Client: The target is the DUF3783 domain-containing protein from Coprococcus: MKRLMTVNLALEQKSAVQDICSDIGAECVDIQRKHYGMKVGSLCDTADISGCGDETGQTEDLSMDMLIFDGVSSKELDIFLERYKKTGLPAVRLKSVVTRSNREWTVQQLYSELAKEYLFYRMRGM

The starting nanobody, numbered sequentially along its chain, is: QVQLQESGGGLVQPGGSLRLSCAASGFTFGISLDSWVRQAPGEGREWVSAIFRSGSVTYYADSVKGRFTIARDNVKNTLYLLMDSLKSDDTAVYYCARFIENSRTRKGTTIWGQGTQVTVSS

This is the structural model for those sequences.
Amino acid sequence: MKRLMTVNLALEQKSAVQDICSDIGAECVDIQRKHYGMKVGSLCDTADISGCGDETGQTEDLSMDMLIFDGVSSKELDIFLERYKKTGLPAVRLKSVVTRSNREWTVQQLYSELAKEYLFYRMRGM
Amino acid sequence: QVQLQESGGGLVQPGGSLRLSCAASGFTFGISLDSWVRQAPGEGREWVSAIFRSGSVTYYADSVKGRFTIARDNVKNTLYLLMDSLKSDDTAVYYCARFIENSRTRKGTTIWGQGTQVTVSS
Repeated sequence: MKRLMTVNLALEQKSAVQDICSDIGAECVDIQRKHYGMKVGSLCDTADISGCGDETGQTEDLSMDMLIFDGVSSKELDIFLERYKKTGLPAVRLKSVVTRSNREWTVQQLYSELAKEYLFYRMRGM
Repeated sequence: QVQLQESGGGLVQPGGSLRLSCAASGFTFGISLDSWVRQAPGEGREWVSAIFRSGSVTYYADSVKGRFTIARDNVKNTLYLLMDSLKSDDTAVYYCARFIENSRTRKGTTIWGQGTQVTVSS
């Protein structure tokens, strides 16, 4: 099953992502703060995550926009990225495909790894 | 303007400990990443550790893992580096740095301190 998980997208970004997901046959699922402590793999494998997570919120608030692609082919990913670029909306900062290894990380752990790469890239200049 | 000032460096014997502080003045808006960067004589800069404003640690260099701890005190607007089990290879000038990205414009800026010397005498 193809699933695209969204974190902290603005409304117009989320709407654009939902449209593209429909075109590539991927389910678009929004990740809430209560899910940040859950494993990426668990969020991929659970049909309805709306009842999952820790409502009391012991994880940090994640401030950057992020996309997580599960089961999306390289061709479908290229289609997504090109279509999204054509919208003219700000690029989503953090992006990852689900792998065997990062399935065992929490959403917060994946976010931290991606944010390190993004911010070091930005900080060190290009 | 935000300014950063390091303190807490000095001369220490191998196996010793130091705590570096980086006092920040002024407000920071947007996304920020604080880091410690060191530069040994005749060498390039090495990123030692990094931490989000939230307190989530994002990075330790392999050379310092298990020995160094980065921390923030957001009330005092101060960044810390706790250094234990110091070795002669840790001798360097240590800089704090703050990267700031404006959330609306996505424009980024890095602010550097002037550095504090750490010398581990064998």

Consultant: All structures and binding outcomes here are computed predictions, not measurements.

Client: What does Leu33Met/Ser56Arg/Glu101Ile, one substitution in each CDR, do in the first round?

Consultant: Computed binding goes down, so the starting design remains the template. There, Leu33 rests on target Leu119, Ser56 grazes target Glu60, and Glu101 forms salt bridges with target Arg93 and Arg122 and a hydrogen bond to Tyr118. Isoleucine cannot make those polar links, a plausible cost, but the variant has no reliable pose and the substitutions are not separated.

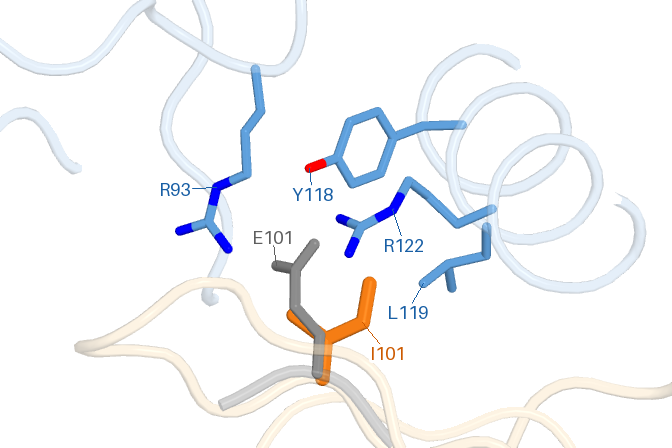
Glu101Ile, with the old side chain gray, the new one orange, and target Arg93, Tyr118, Leu119 and Arg122 blue. Throughout, dashed lines are the polar contacts of just the one model drawn; a bond that most other predictions lack is treated as absent in the text.

Client: And Arg106Trp, in CDR3?

Consultant: It is a poorer predicted binder. Arg106 pairs with target Asp65, hydrogen-bonds to the Ala91 backbone and lies against Pro90 and Arg93. The variant cannot be placed with confidence, but tryptophan's bulk probably does not replace that charge and hydrogen bonding.

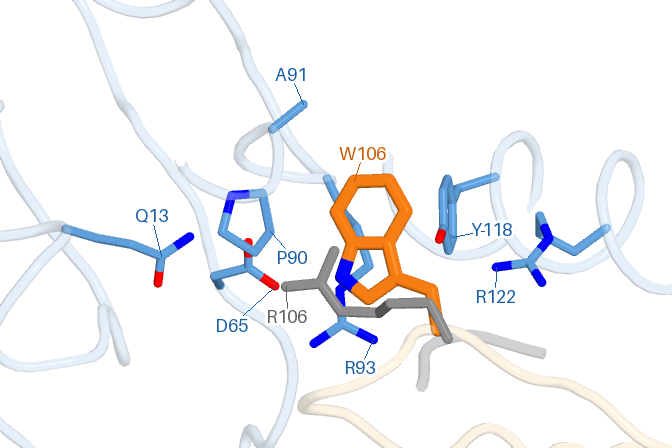
Arg106Trp beside target Asp65, Pro90, Ala91 and Arg93.

Client: What about Thr110Ile, further along CDR3?

Consultant: Computed binding goes up, and this becomes the template. Threonine touches target Met123; isoleucine reaches Met126 too, as the binder's Phe99 now does. Exchanging a hydroxyl for more hydrocarbon seems to suit these nonpolar methionines.

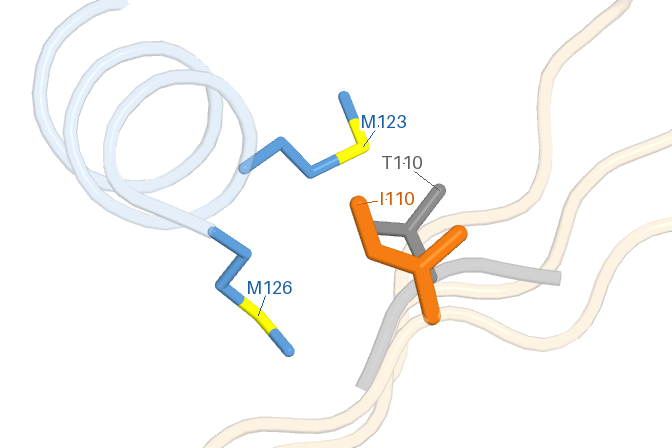
Thr110Ile with target Met123 and Met126.

Client: How does Ser54Asn/Gly108Glu/Ile110Thr compare?

Consultant: Predicted binding is about level, so the template stays. In CDR2, residue 54 only skims the target either way. Glu108 gains a salt bridge to target Arg122, but the binder's Glu101 and Arg106 lose their links to that arginine, and Thr110 lets go of the methionines. Gains and losses may cancel.

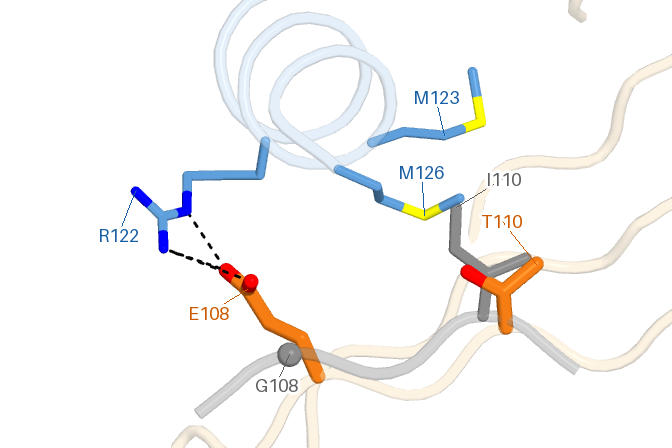
Gly108Glu/Ile110Thr near target Arg122, Met123 and Met126.

Client: What comes of Ile31Val/Phe52Trp/Tyr59Ile, across CDR1 and CDR2?

Consultant: This is a better predicted binder, and all three carry forward. Val31 keeps target Met64 and adds Leu119. The larger Trp52 ring covers target Ser112 and Lys116 as well as Ala115 and Leu119, while residue 59 stays on target Phe120. Broader coverage of this helix may explain the gain, though no single substitution can take the credit.

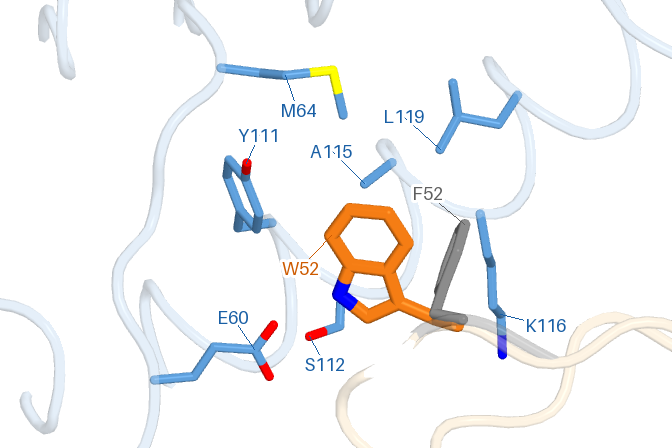
Phe52Trp against target Ser112, Ala115, Lys116 and Leu119, with the old binder overlaid on the new pose.

Client: And Val31Leu/Phe99Lys/Ile110Thr?

Consultant: Computed binding falls steeply, and no dependable pose emerges. In the template, Phe99 of CDR3 nestles among target Leu119, Arg122, Met123 and Met126. Lysine would bring positive charge into a greasy patch beside an arginine. That is a likely culprit, but the nonpolar contacts of Val31 and Ile110 are at stake too.

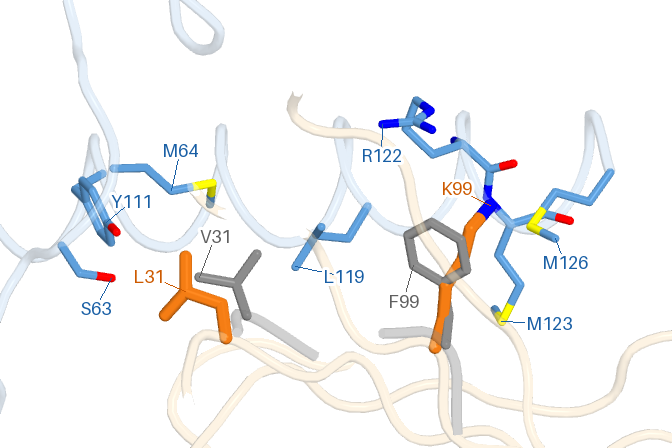
Phe99Lys/Val31Leu overlaid on the earlier pose, near target Met64, Leu119, Arg122 and Met123.

Client: What does Glu101Ile do by itself?

Consultant: It makes a far poorer predicted binder, with no trustworthy placement. Isoleucine offers nothing to replace glutamate's bonds with target Arg93, Arg122 and Tyr118, which suggests that this cluster needs a polar partner.

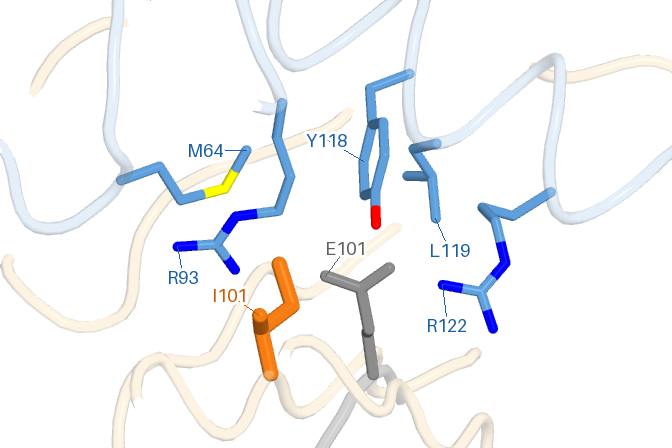
Glu101Ile among target Arg93, Tyr118 and Arg122.

Client: How about Trp52Met/Val57Ile/Arg106Gly?

Consultant: Computed binding goes down sharply. Met52 touches target Met64 and Leu119, giving up tryptophan's other helix contacts. Ile57 leans on target Ser112 and Lys116, but valine's backbone hydrogen bond to Lys116 is gone. Gly106 loses the links to target Asp65 and Ala91. Both CDR2 and CDR3 suffer, so this round cannot apportion blame.

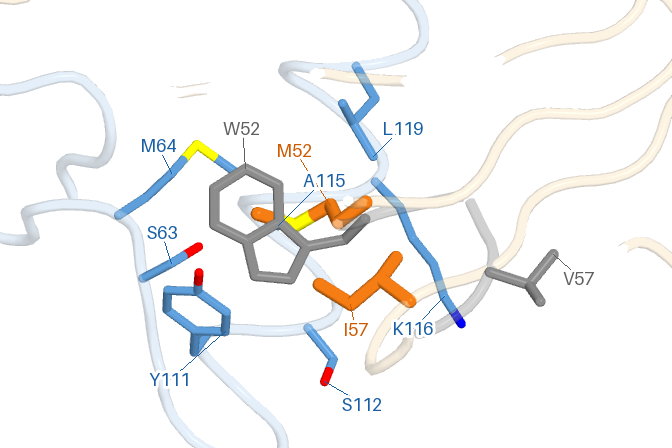
Trp52Met/Val57Ile near target Met64, Ser112, Lys116 and Leu119, with the old binder overlaid on the new pose.

Client: What happens with Ser35Trp/Val57Asp/Thr58Asp?

Consultant: The result is a much poorer predicted binder. Trp35 in CDR1 meets target Met123, and Asp57 trades a backbone hydrogen bond to target Lys116 for a salt bridge. However, residue 58 leaves that lysine, and the binder's framework Trp47 loses target Met123 and Arg124. The new contacts apparently do not repay the disturbed packing.

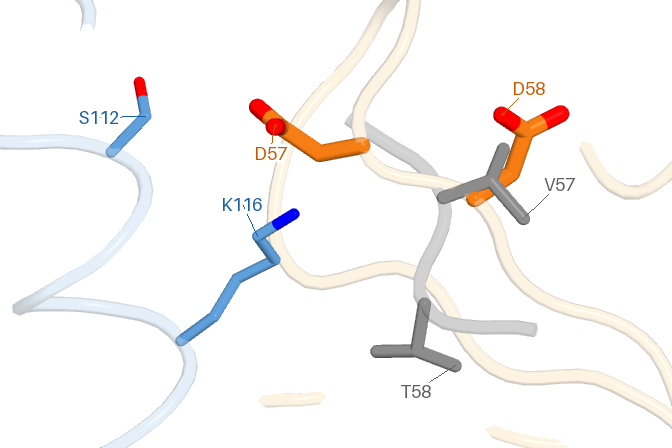
Val57Asp/Thr58Asp by target Ser112 and Lys116, with the old binder overlaid on the new pose.

Client: And Val31Ile/Ser32Thr/Trp52Met?

Consultant: Computed binding hardly moves, and the template is kept. The pose shifts: Ile31 only brushes the target, Thr32 has no lasting contact, and Met52 lies on target Met64 and Leu119. The binder's Ser35 and Ala50 pick up target Met123, perhaps offsetting the losses.

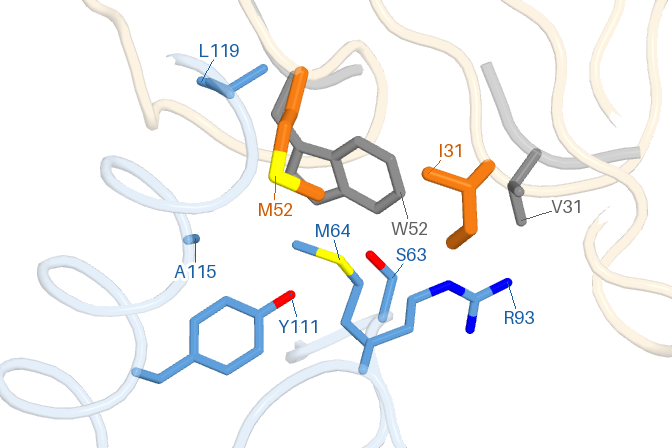
Trp52Met/Val31Ile near target Ser63, Met64 and Leu119, with the old binder overlaid on the new pose.

Client: What about Gly108Asn, in CDR3?

Consultant: Predicted binding drops a long way, leaving no reliable pose. Gly108 merely grazes target Arg122 and Met126, so the contacts don't explain it. Nor is size an obvious answer, since glutamate is tolerated here alongside other substitutions.

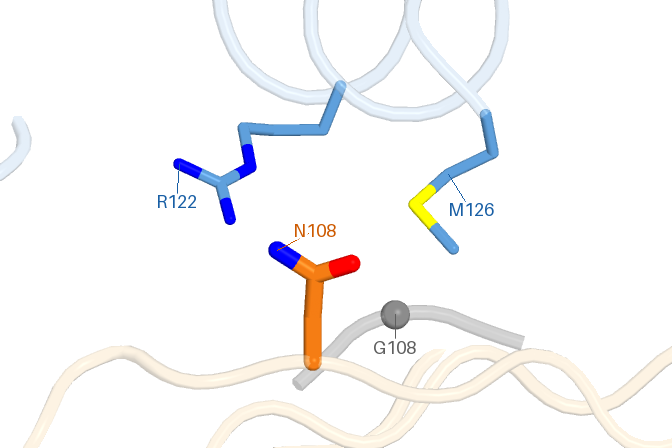
Gly108Asn beside target Arg122 and Met126.

Client: How does Arg106Gly fare alone?

Consultant: It is a far poorer predicted binder, and its placement is uncertain. Glycine has no side chain to reach target Asp65 or the Ala91 backbone, and it may loosen the loop. This loss could be enough to account for the Trp52Met/Val57Ile/Arg106Gly result.

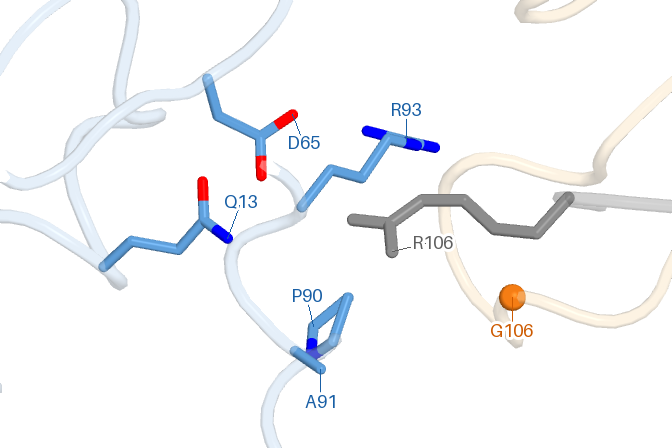
Arg106Gly with target Asp65, Pro90, Ala91 and Arg93.

Client: What does Trp52Met/Thr58Ala/Ile59Tyr do, all within CDR2?

Consultant: Computed binding goes up, making this the new template. Met52 sits against target Ala115 and Lys116, Ala58 keeps the contact with that lysine, and Tyr59 stays on target Phe120. Elsewhere, the binder's Ser56 gains a hydrogen bond to target Ser112, and its Ser35 meets target Met123. The loop may settle better as a whole; Met52 gives no net gain in its other combinations, so the credit belongs to the set.

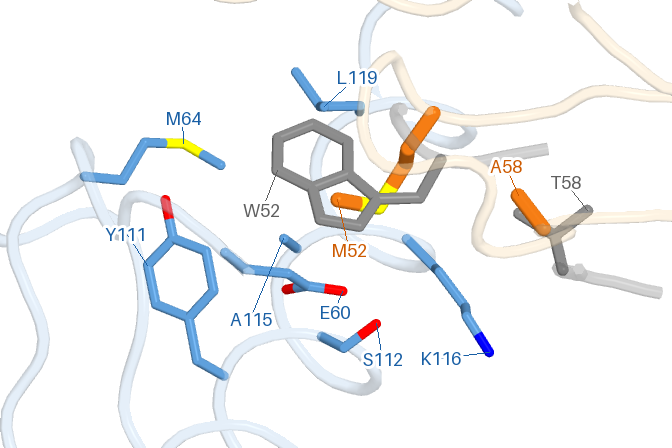
Trp52Met/Thr58Ala along target Ser112, Ala115, Lys116 and Leu119.

Client: And Glu101Gln?

Consultant: Predicted binding is essentially unchanged, and the template keeps glutamate. Glutamine gives up the salt bridges but hydrogen-bonds to target Arg93 and Tyr118. Set against isoleucine's result, this suggests that hydrogen bonding matters more here than negative charge.

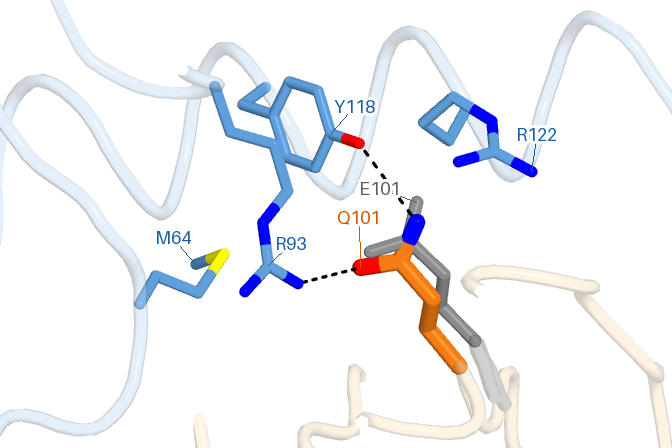
Glu101Gln among target Arg93, Tyr118 and Arg122.

Client: What is the effect of Ser56Arg/Ala97Ile/Arg106Tyr?

Consultant: Computed binding goes down. Arg56 gains a salt bridge to target Glu60 but loses serine's hydrogen bond to Lys116, while Ile97 in CDR3 settles on target Met123. Tyr106 offers target Asp65 a hydrogen bond in place of a salt bridge and drops the Ala91 link. That fits the other losses at 106, although tyrosine is not isolated here.

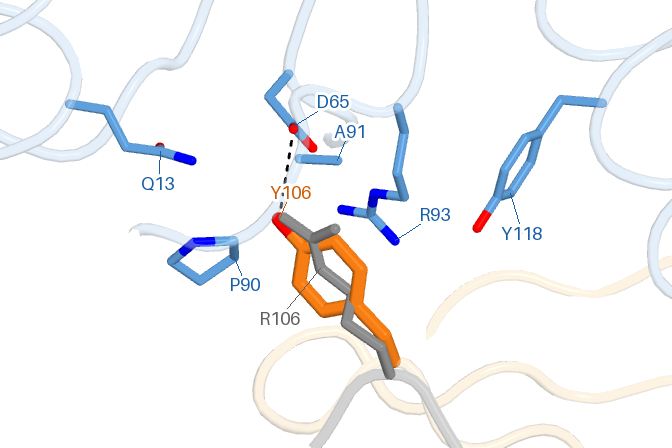
Arg106Tyr beside target Asp65, Pro90, Ala91 and Arg93.

Client: And Gly108Ala?

Consultant: It is about as good a predicted binder as the template, which keeps glycine. The added methyl reaches target Met126 without evident benefit, so this position can accept a side chain despite the asparagine result.

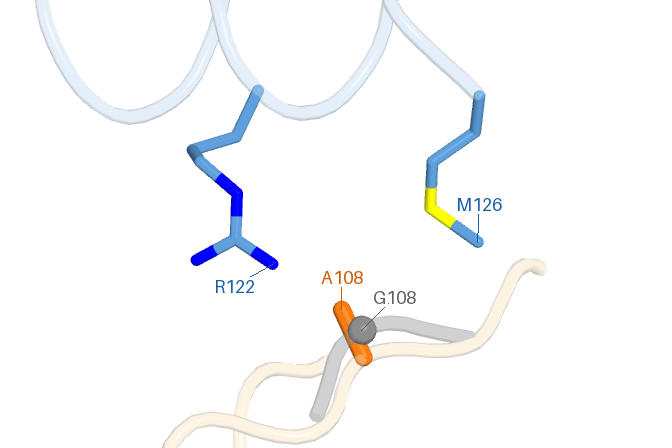
Gly108Ala next to target Arg122 and Met126.

Client: Which design ranks highest overall?

Consultant: The one that differs from the start by Ile31Val/Phe52Met/Thr58Ala/Thr110Ile. It is a far better predicted binder than the starting nanobody, with a confidently modelled interface: QVQLQESGGGLVQPGGSLRLSCAASGFTFGVSLDSWVRQAPGEGREWVSAIMRSGSVAYYADSVKGRFTIARDNVKNTLYLLMDSLKSDDTAVYYCARFIENSRTRKGTIIWGQGTQVTVSS

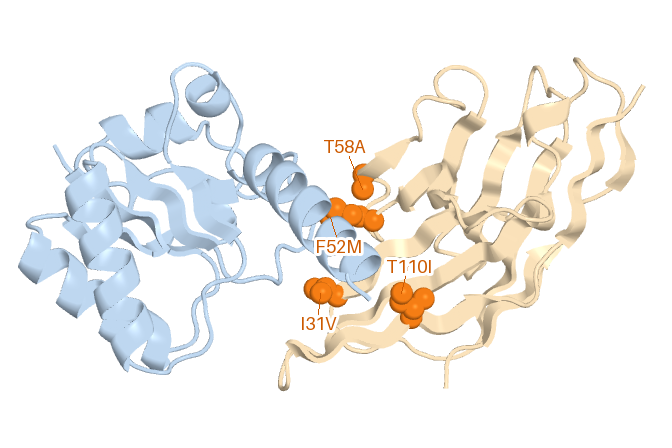
The whole complex, with the target pale blue, the binder pale orange and side chains that differ from the start as orange spheres.

Client: So what does this target want from a binder?

Consultant: The predictions favor nonpolar cover over target Leu119, Phe120, Met123 and Met126, supplied by the binder's Val31, Leu33, Trp47, Tyr59, Phe99 and Ile110. Isoleucine over threonine at 110 is the one gain shown in isolation. In CDR2, they favor Met52, Ala58 and Tyr59 together, with Ser56 and the Val57 backbone hydrogen-bonding to target Lys116.

They also favor two polar anchors in CDR3: arginine at 106 for target Asp65 and the Ala91 backbone, and glutamate or glutamine at 101 for target Arg93 and Tyr118.

They argue against replacing Arg106, and against isoleucine at 101 or asparagine at 108. Lysine at 99, and tryptophan at 35 with aspartates at 57 and 58, look unfavorable too, though only combinations support that. No variant that adds a salt bridge improves computed binding, so judge each new contact by what it displaces.